# Nanobody edits at a tyrosine on an HPt domain

A helical tyrosine, met by both the first and third binding loops of the starting nanobody, is the landmark of this site. The target is an HPt domain-containing protein from the Terrabacteria group, and the sequence may cover only one domain of it. Every complex here is a model, and every binding outcome is a prediction drawn from such models.

Target: MGKYFDYKVAMSYLGGLDSLFRKVAGSFLEEYTDFDLKVKKALVEEEASAKDYMNSKLYALLHTLKGITLNLGFKQLYDELLPILASLKSGNYEKEKIASVLNTFDASFKELKEFIF

Starting nanobody: QVQLQESGGGLEQPGGSLRLSCATSGVLVSSYNMGWYRQAPGKQRELVATFLAIGKPGYADFVEGRFTISRDNAKNTVYLQMNGLRPEDTAVYYCHAKMAPGRGFEPLEYWGQGTQVTVSS

Predicted structure:
Amino acid sequence: MGKYFDYKVAMSYLGGLDSLFRKVAGSFLEEYTDFDLKVKKALVEEEASAKDYMNSKLYALLHTLKGITLNLGFKQLYDELLPILASLKSGNYEKEKIASVLNTFDASFKELKEFIF
Amino acid sequence: QVQLQESGGGLEQPGGSLRLSCATSGVLVSSYNMGWYRQAPGKQRELVATFLAIGKPGYADFVEGRFTISRDNAKNTVYLQMNGLRPEDTAVYYCHAKMAPGRGFEPLEYWGQGTQVTVSS
């Protein structure tokens, strides 16, 4: 198993600013505590009612997460999100890959939390 | 093609002000972590300020409080308002853009050609 949080990667995207890193990390740890539930809820709702990706809560949740990942050094999570977002744009729900991303998310969240505290 | 065009440098007195602009084309500034770096003769290039794609600014400790970075998405331009200028702020200031690439590739980075800021002693 590889490391889910990489401080050097985060610094390369944040210009080496530890203070900015801690602001972004703090906000993430507060705002994403229920992310798993939000993704699972959106997946169940949107399987039942096909949606264009522009109106998909699932797509929005995962796309927003992707935009934060490298600022926090979540390289593996970033790499796993790319193909899932592409599939969602094409209307394909890949439930097993989404479940895998949530496992990677949980590991990334835990490693970041341990680094901060 | 991506272009980062800096402007607004010049000669100023200590305590004075300058506003640097980075007019950008070929990419959207809202999709990149934008930044200002500076390099004085004989020194390494160092971060001054960054404005993350997600809308959060950050500053190097040595310049926080005197400089303000901002982003205008409609003009596709990033600014650095520089107040309280000091002789040690004398440097070439470079606009920088960084975004995560596709899977497994190097980050996308772009640099401007720089604009000279000179603060007399």
């Amino acid at each position: 198993m590889g490391k889910y949080f990489d401080y050097k990667v985060a610094m390369s995207y944040l210009g080496g600013l530890d203070s900015l890193f801690r602001k972004v990390a703090g906000s993430f740890l507060e705002e994403y505590t229920d992310f798993d539930l939000k993704v699972k809820k959106a997946l169940v709702e949107e399987e039942a009612s096909a949606k264009d990706y522009m109106n998909s809560k699932l797509y929005a949740l995962l796309h927003t997460l992707k935009g934060i990942t490298l600022n926090l050094g979540f390289k593996q999570l970033y790499d796993e999100l790319l193909p899932i977002l592409a599939s969602l744009k094409s209307g394909n729900y890949e439930k097993e890959k989404i479940a895998s991303v949530l496992n990677t998310f949980d590991a990334s969240f835990k490693e970041l939390k341990e680094f901060i505290f | 093609q991506v272009q980062l065009q800096e402007s607004g440098g010049g000669l100023e007195q200590p305590g004075g002000s300058l506003r640097l602009s980075c007019a950008t084309s070929g990419v959207l500034v809202s999709s990149y972590n934008m930044g200002w770096y500076r390099q004085a003769p004989g020194k390494q290039r160092e971060l001054v300020a960054t404005f993350l794609a997600i809308g959060k600014p950050g500053y190097a400790d040595f310049v926080e409080g005197r400089f303000t970075i901002s982003r205008d998405n409609a003009k596709n331009t990033v600014y650095l308002q520089m107040n309280g200028l000091r002789p040690e702020d004398t440097a070439v200031y470079y606009c920088h853009a960084k975004m995560a690439p596709g899977r497994g590739f190097e980050p996308l980075e772009y640099w401007g050609q720089g604009t000279q800021v000179t603060v007399s002693s």

Numbering runs sequentially along each chain and follows no antibody scheme. All edits are in the binder.

At the start, binder N33 in CDR1 hydrogen-bonds to the target's Y13 backbone and to N71. Framework L47 rests on target G15 and L17, while L52 and I54 in CDR2 cover target L14, L20 and V24. CDR3 reaches from target S12 and Y13 across to Y78 and P83. This design is the current lead as the steps begin.

## Step 1: A to Y at position 100, P to Y at 101, R to I at 103

With these CDR3 edits, the design ranks far worse. Binder A100 originally fits against target Y13, L70 and Y78, the P101 backbone bonds to Y78, and R103 lies along D79, L82 and P83. The variant has no reliable docking, so crowding by the new rings is only a guess.

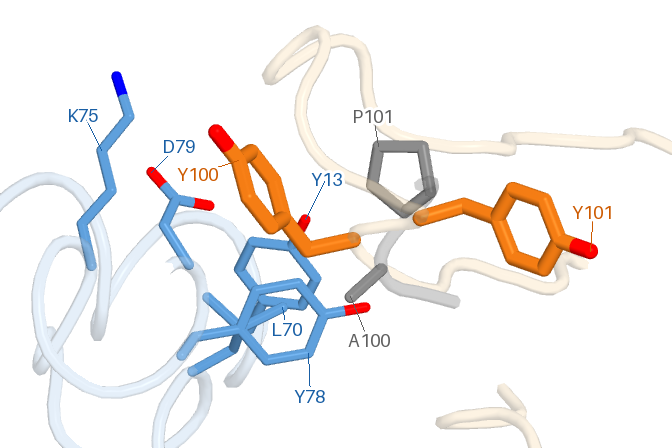
A to Y at 100 and P to Y at 101 near target Y13, L70 and Y78, with old side chains gray, new ones orange and target residues blue. These views use one predicted model apiece and draw its polar contacts as dashes; some don't hold up in repeat predictions, and the text doesn't count them.

## Step 2: A to W at position 100, P to W at 101

The pair of tryptophans sharply decreases predicted affinity. Binder W100 keeps alanine's partners and adds target V9, but W101 only grazes Y78 and loses the backbone hydrogen bond. The extra hydrophobic surface may not repay a disturbed loop.

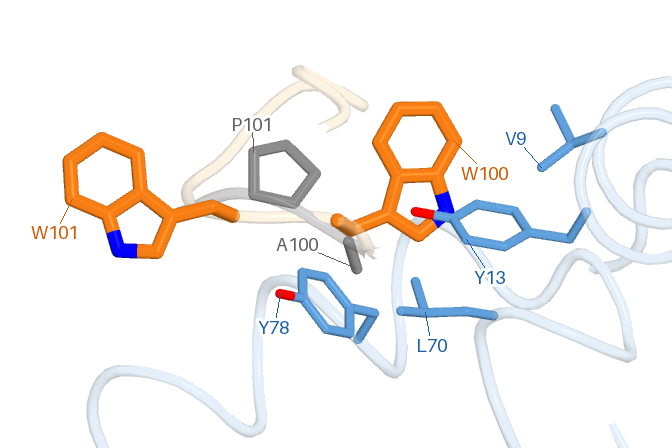
A to W at 100 and P to W at 101, with target V9, Y13, L70 and Y78.

## Step 3: P to A at position 57

This CDR2 edit ranks better and becomes the current lead. The proline only brushes target L20, whereas the alanine's backbone hydrogen-bonds to target K23. Removing the ring probably lets the main chain settle into a bonding geometry.

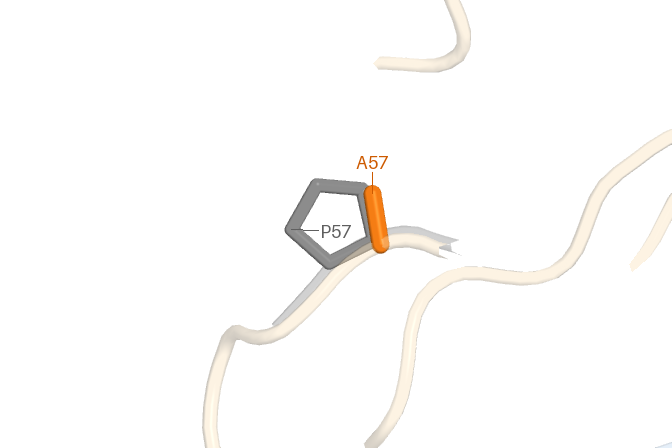
P to A at 57, with no target residue near enough to draw.

## Step 4: A to G at position 57, K to S at 98

Predicted affinity decreases steeply, and the current lead stands. Binder G57 keeps the bond to target K23. In CDR3, K98 lies against target S12 and Y13 and bonds to the S12 backbone, while serine makes no lasting contact. That loss is a plausible cause, though glycine may also loosen CDR2.

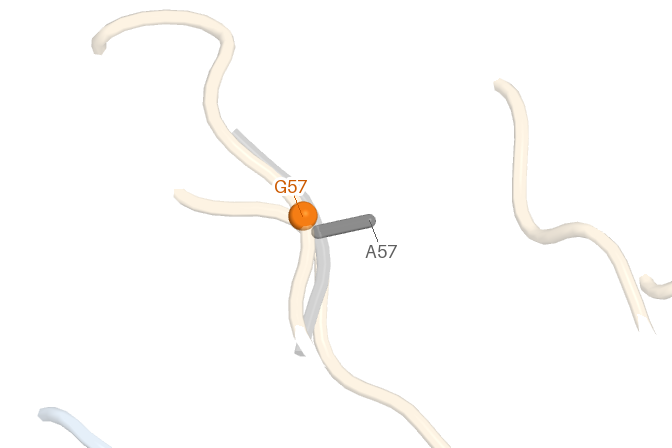
A to G at 57, with no target residue within drawing range.

## Step 5: N to S at position 33, T to S at 50, M to R at 99

Spanning all three loops, this combination ranks far worse. Binder S33 loses asparagine's hydrogen bonds to target Y13 and N71, and position 50 stays marginal. The R99 backbone gains a bond to Y13, but CDR2 trades its hold on target L14 and K23 for contacts with V24, G67 and I68. Serine may be too short to anchor the original arrangement.

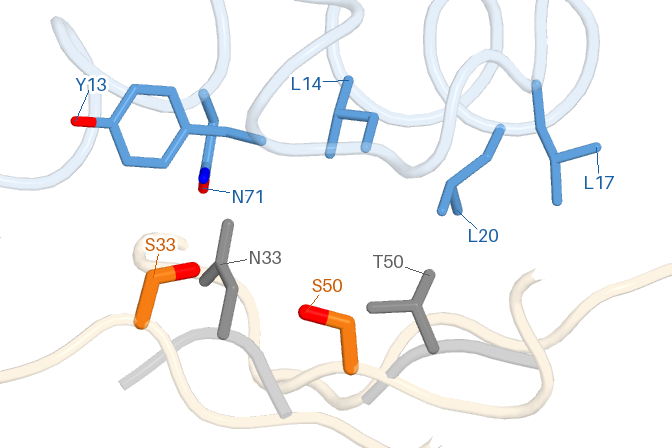
N to S at 33 and T to S at 50, with target Y13, L14, L17, L20 and N71.

## Step 6: K to L at position 56, Y to K at 59, P to H at 107

The result is a large decrease in predicted affinity. In CDR2, L56 keeps lysine's contact with target V24 but gives up K23, and position 59 still only skims L17. In CDR3, H107 packs against target Y13 as proline does and adds a hydrogen bond. These modest changes do not explain the size of the drop.

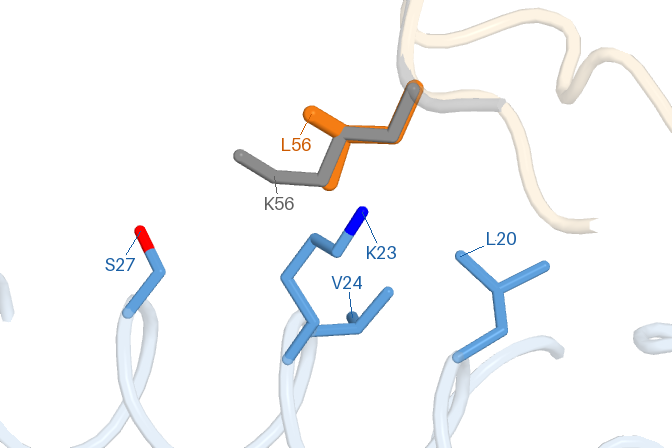
K to L at 56, with target L20, K23, V24 and S27.

## Step 7: I to Y at position 54, P to L at 107

Predicted affinity is essentially unchanged, and neither edit is kept. Binder Y54 loosens isoleucine's contact with target V24, L107 leaves Y13, and the bonds to K23 and S12 disappear. Binder R103 also nears the like-charged target K66. New contacts, from binder K56 to target L20 and from the M99 backbone to Y13, may compensate.

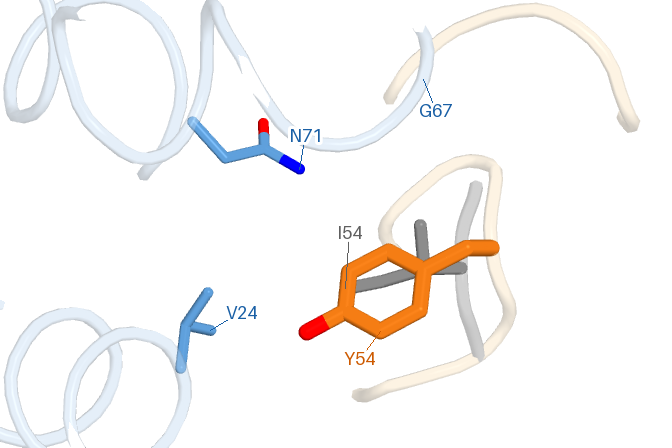
I to Y at 54, with target V24, G67 and N71.

## Step 8: L to Y at position 52, Y to M at 59, P to L at 107

This variant ranks far below the current lead, and its placement on the target is uncertain. Binder L52 normally nestles against target L14 and L20, where a larger, hydroxyl-bearing ring may fit poorly. It is the likeliest suspect, since Y59 is peripheral and L107 is tolerated in step 7, but it is not tested alone.

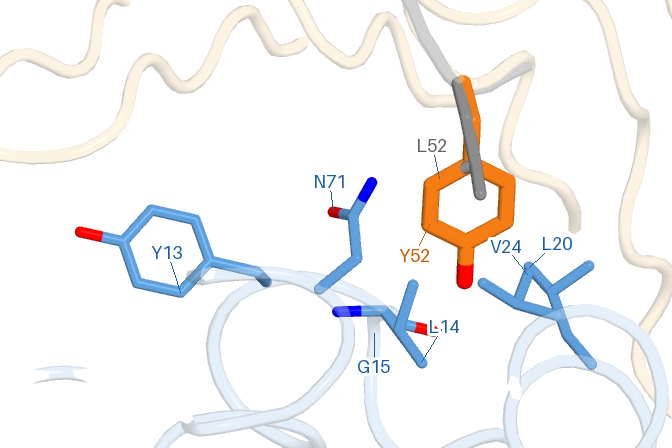
L to Y at 52, overlaid on the earlier design's pose, with target Y13, L14, L20 and V24.

## Step 9: K to F at position 56, K to I at 98

Predicted affinity increases, and both edits enter the current lead. Binder F56 extends the contact with target K23 and V24 to S27. I98 gives up the S12 bond but stays against target Y13, and the binder's G104 backbone bonds to D79. Both edits swap a charge for nonpolar surface, which should be cheaper to bury, but their shares cannot be separated.

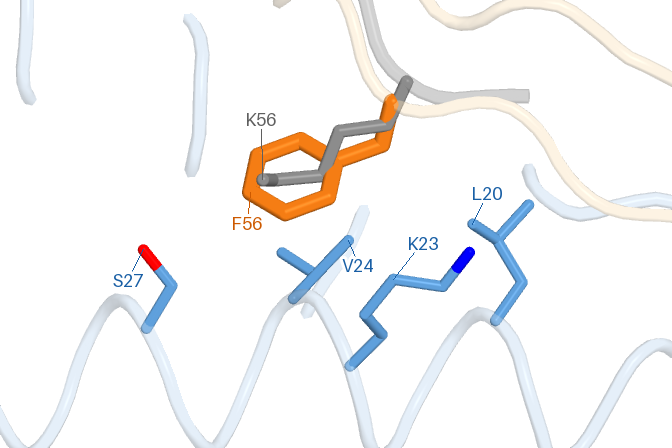
K to F at 56, with target L20, K23, V24 and S27.

## Step 10: R to A at position 103

The ranking holds about level, so the arginine stays. By now it only brushes target D79 and L82. Alanine packs against D79 and binder A100 picks up target L70, while the G104 bond is lost. The positive charge seems to contribute little.

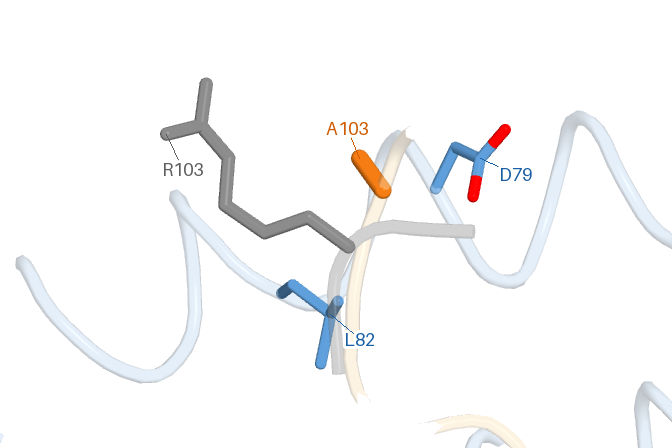
R to A at 103, with target D79 and L82.

## Step 11: F to T at position 56, A to P at 57, I to R at 98

Together these edits rank worse. Binder T56 touches target L20 and K23 but leaves V24 and S27, while proline again lacks the K23 bond. R98 stays against target Y13 and bonds to the backbone of S12 and Y13, which apparently cannot offset the losses in CDR2 and of the G104 bond.

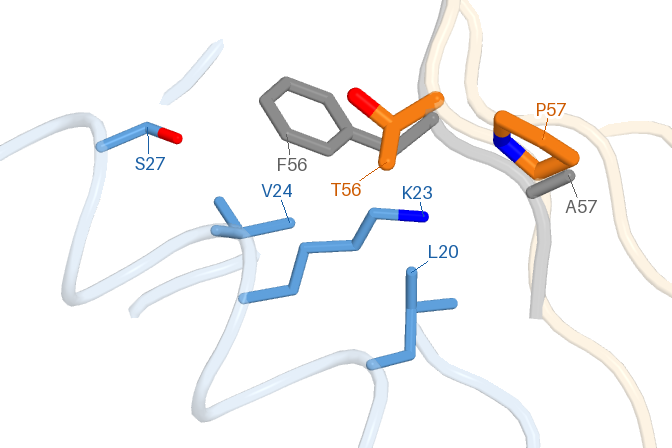
F to T at 56 and A to P at 57, with target L20, K23, V24 and S27.

## Step 12: M to G at position 99, A to P at 100, R to A at 103

Reworking CDR3 this way increases predicted affinity, and all three edits carry forward. Binder position 100 shifts from target Y13 to L70 and Y78, and P101 now packs against Y78. G99 remains marginal, A103 has no steady partner, and the G104 bond goes. Since alanine at 103 is neutral alone, the gain may come from glycine and proline shaping a turn that fits this hydrophobic patch.

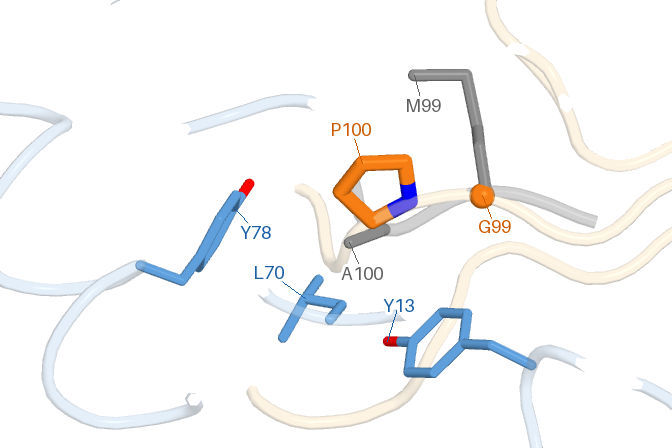
A to P at 100 and M to G at 99, with target Y13, L70 and Y78.

## Step 13: I to R at position 98, G to D at 99

The charged pair ranks far worse. Binder R98 keeps the contact with target Y13 and bonds to the S12 backbone, while D99 loses glycine's faint touch on Y13. The contacts do not account for the drop, although aspartate might strain the turn.

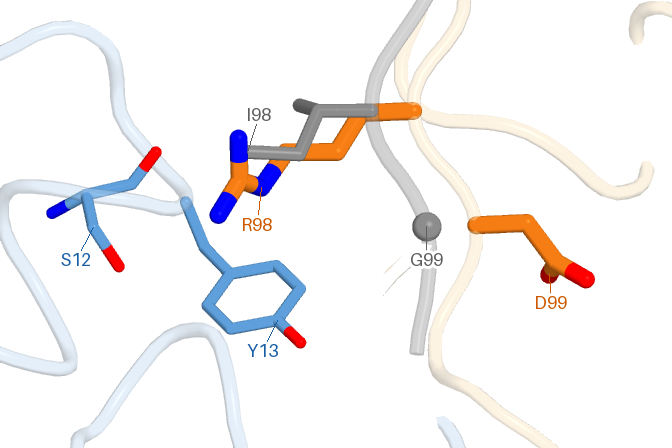
I to R at 98 and G to D at 99, with target S12 and Y13.

## Step 14: N to V at position 33

This single CDR1 edit greatly decreases predicted affinity. Asparagine's amide bonds to the target's Y13 backbone and N71, whereas valine merely grazes both residues. Though similar in size, it has no polar group, which points to those hydrogen bonds as an anchor.

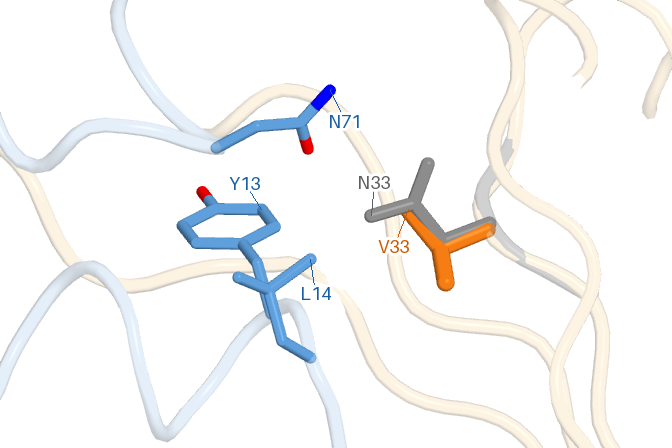
N to V at 33, with target Y13, L14 and N71.

## Step 15: P to G at position 101

Glycine here ranks worse. It abandons proline's packing against target Y78, and new contacts elsewhere, including binder F105 with target V9 and Y13, do not make up the difference. The proline probably supplies both surface and stiffness.

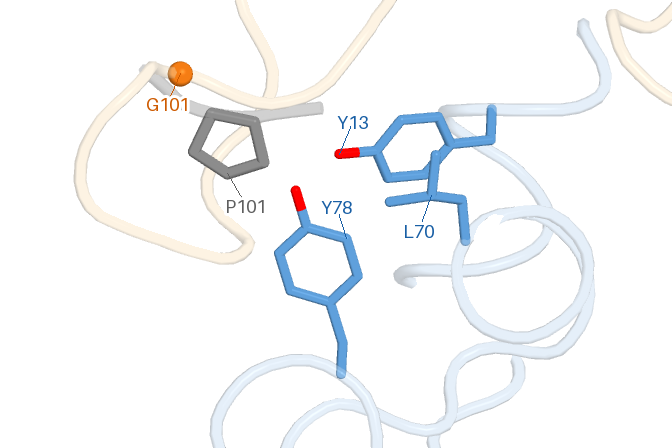
P to G at 101, with target Y13, L70 and Y78.

## Step 16: G to R at position 58

Predicted affinity decreases heavily with this CDR2 edit, and no dependable binding mode emerges. Binder G58 sits just off target L17 and L20. A long, charged side chain may have no room there, or the backbone may need glycine.

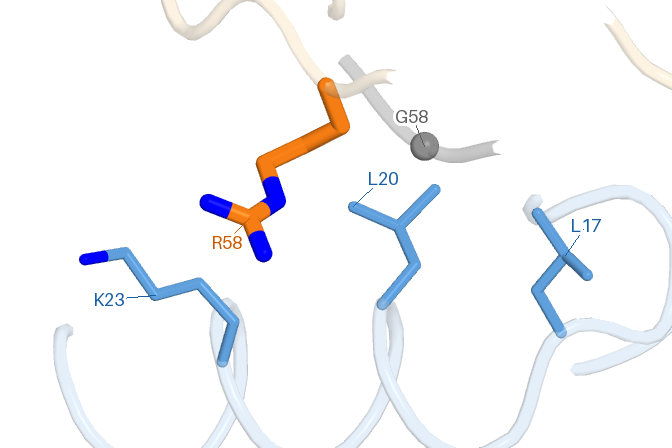
G to R at 58, with target L17, L20 and K23.

## Step 17: L to H at position 52, Y to R at 59

These CDR2 edits rank far worse and leave the docking unresolved. As in step 8, a more polar ring replaces the leucine facing target L14 and L20, a likely mismatch. Again position 59, beside target L17, changes too, so the blame cannot be assigned.

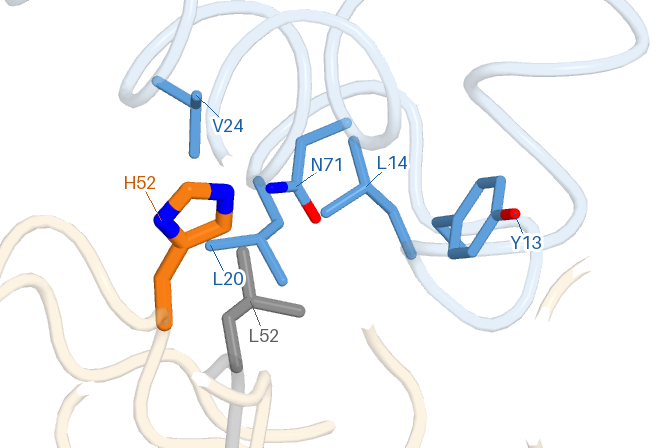
L to H at 52, with target Y13, L14, L20, V24 and N71.

## Step 18: Y to F at position 59

Removing the hydroxyl leaves predicted affinity about where it is, and tyrosine is retained. Either ring makes only glancing contact with target L17, so the hydroxyl appears dispensable.

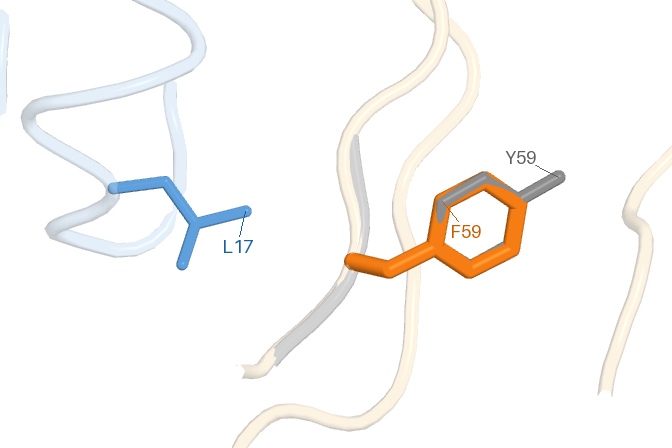
Y to F at 59, with target L17.

## The final design

The best design comes from step 12 and combines the edits of steps 3, 9 and 12. It ranks far better than the start, and its interface is modeled with confidence.

Final nanobody: QVQLQESGGGLEQPGGSLRLSCATSGVLVSSYNMGWYRQAPGKQRELVATFLAIGFAGYADFVEGRFTISRDNAKNTVYLQMNGLRPEDTAVYYCHAIGPPGAGFEPLEYWGQGTQVTVSS

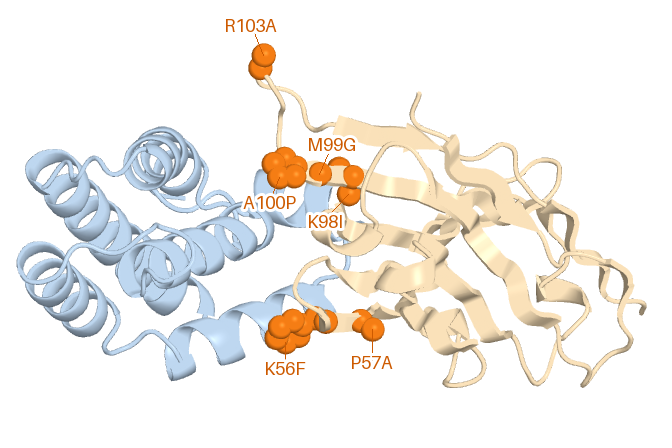
The final complex, with the target pale blue, the binder pale orange and side chains that differ from the start as orange spheres.

## What this target wants from a binder

The predictions favor a polar anchor amid well-fitted nonpolar contacts. Binder N33 supplies the anchor, bonding to target Y13 and N71, while I98 and P107 pack against Y13. Prolines at binder positions 100 and 101, following G99, suit the target's L70 and Y78 patch.

Elsewhere, the favored design has binder L47 on target G15 and L17, L52 on L14 and L20, and I54 on I68. An aromatic ring at 56 spans target K23, V24 and S27, and alanine at 57 permits a backbone bond to K23.

The models argue against removing the amide at binder position 33, or placing proline at 57, arginine at 58 or glycine at 101. Polar rings at 52, large aromatics at 100 and 101, and a charged pair at 98 and 99 also fare poorly, though only combinations test them. Added hydrogen bonds around target Y13 do not by themselves signal higher predicted affinity.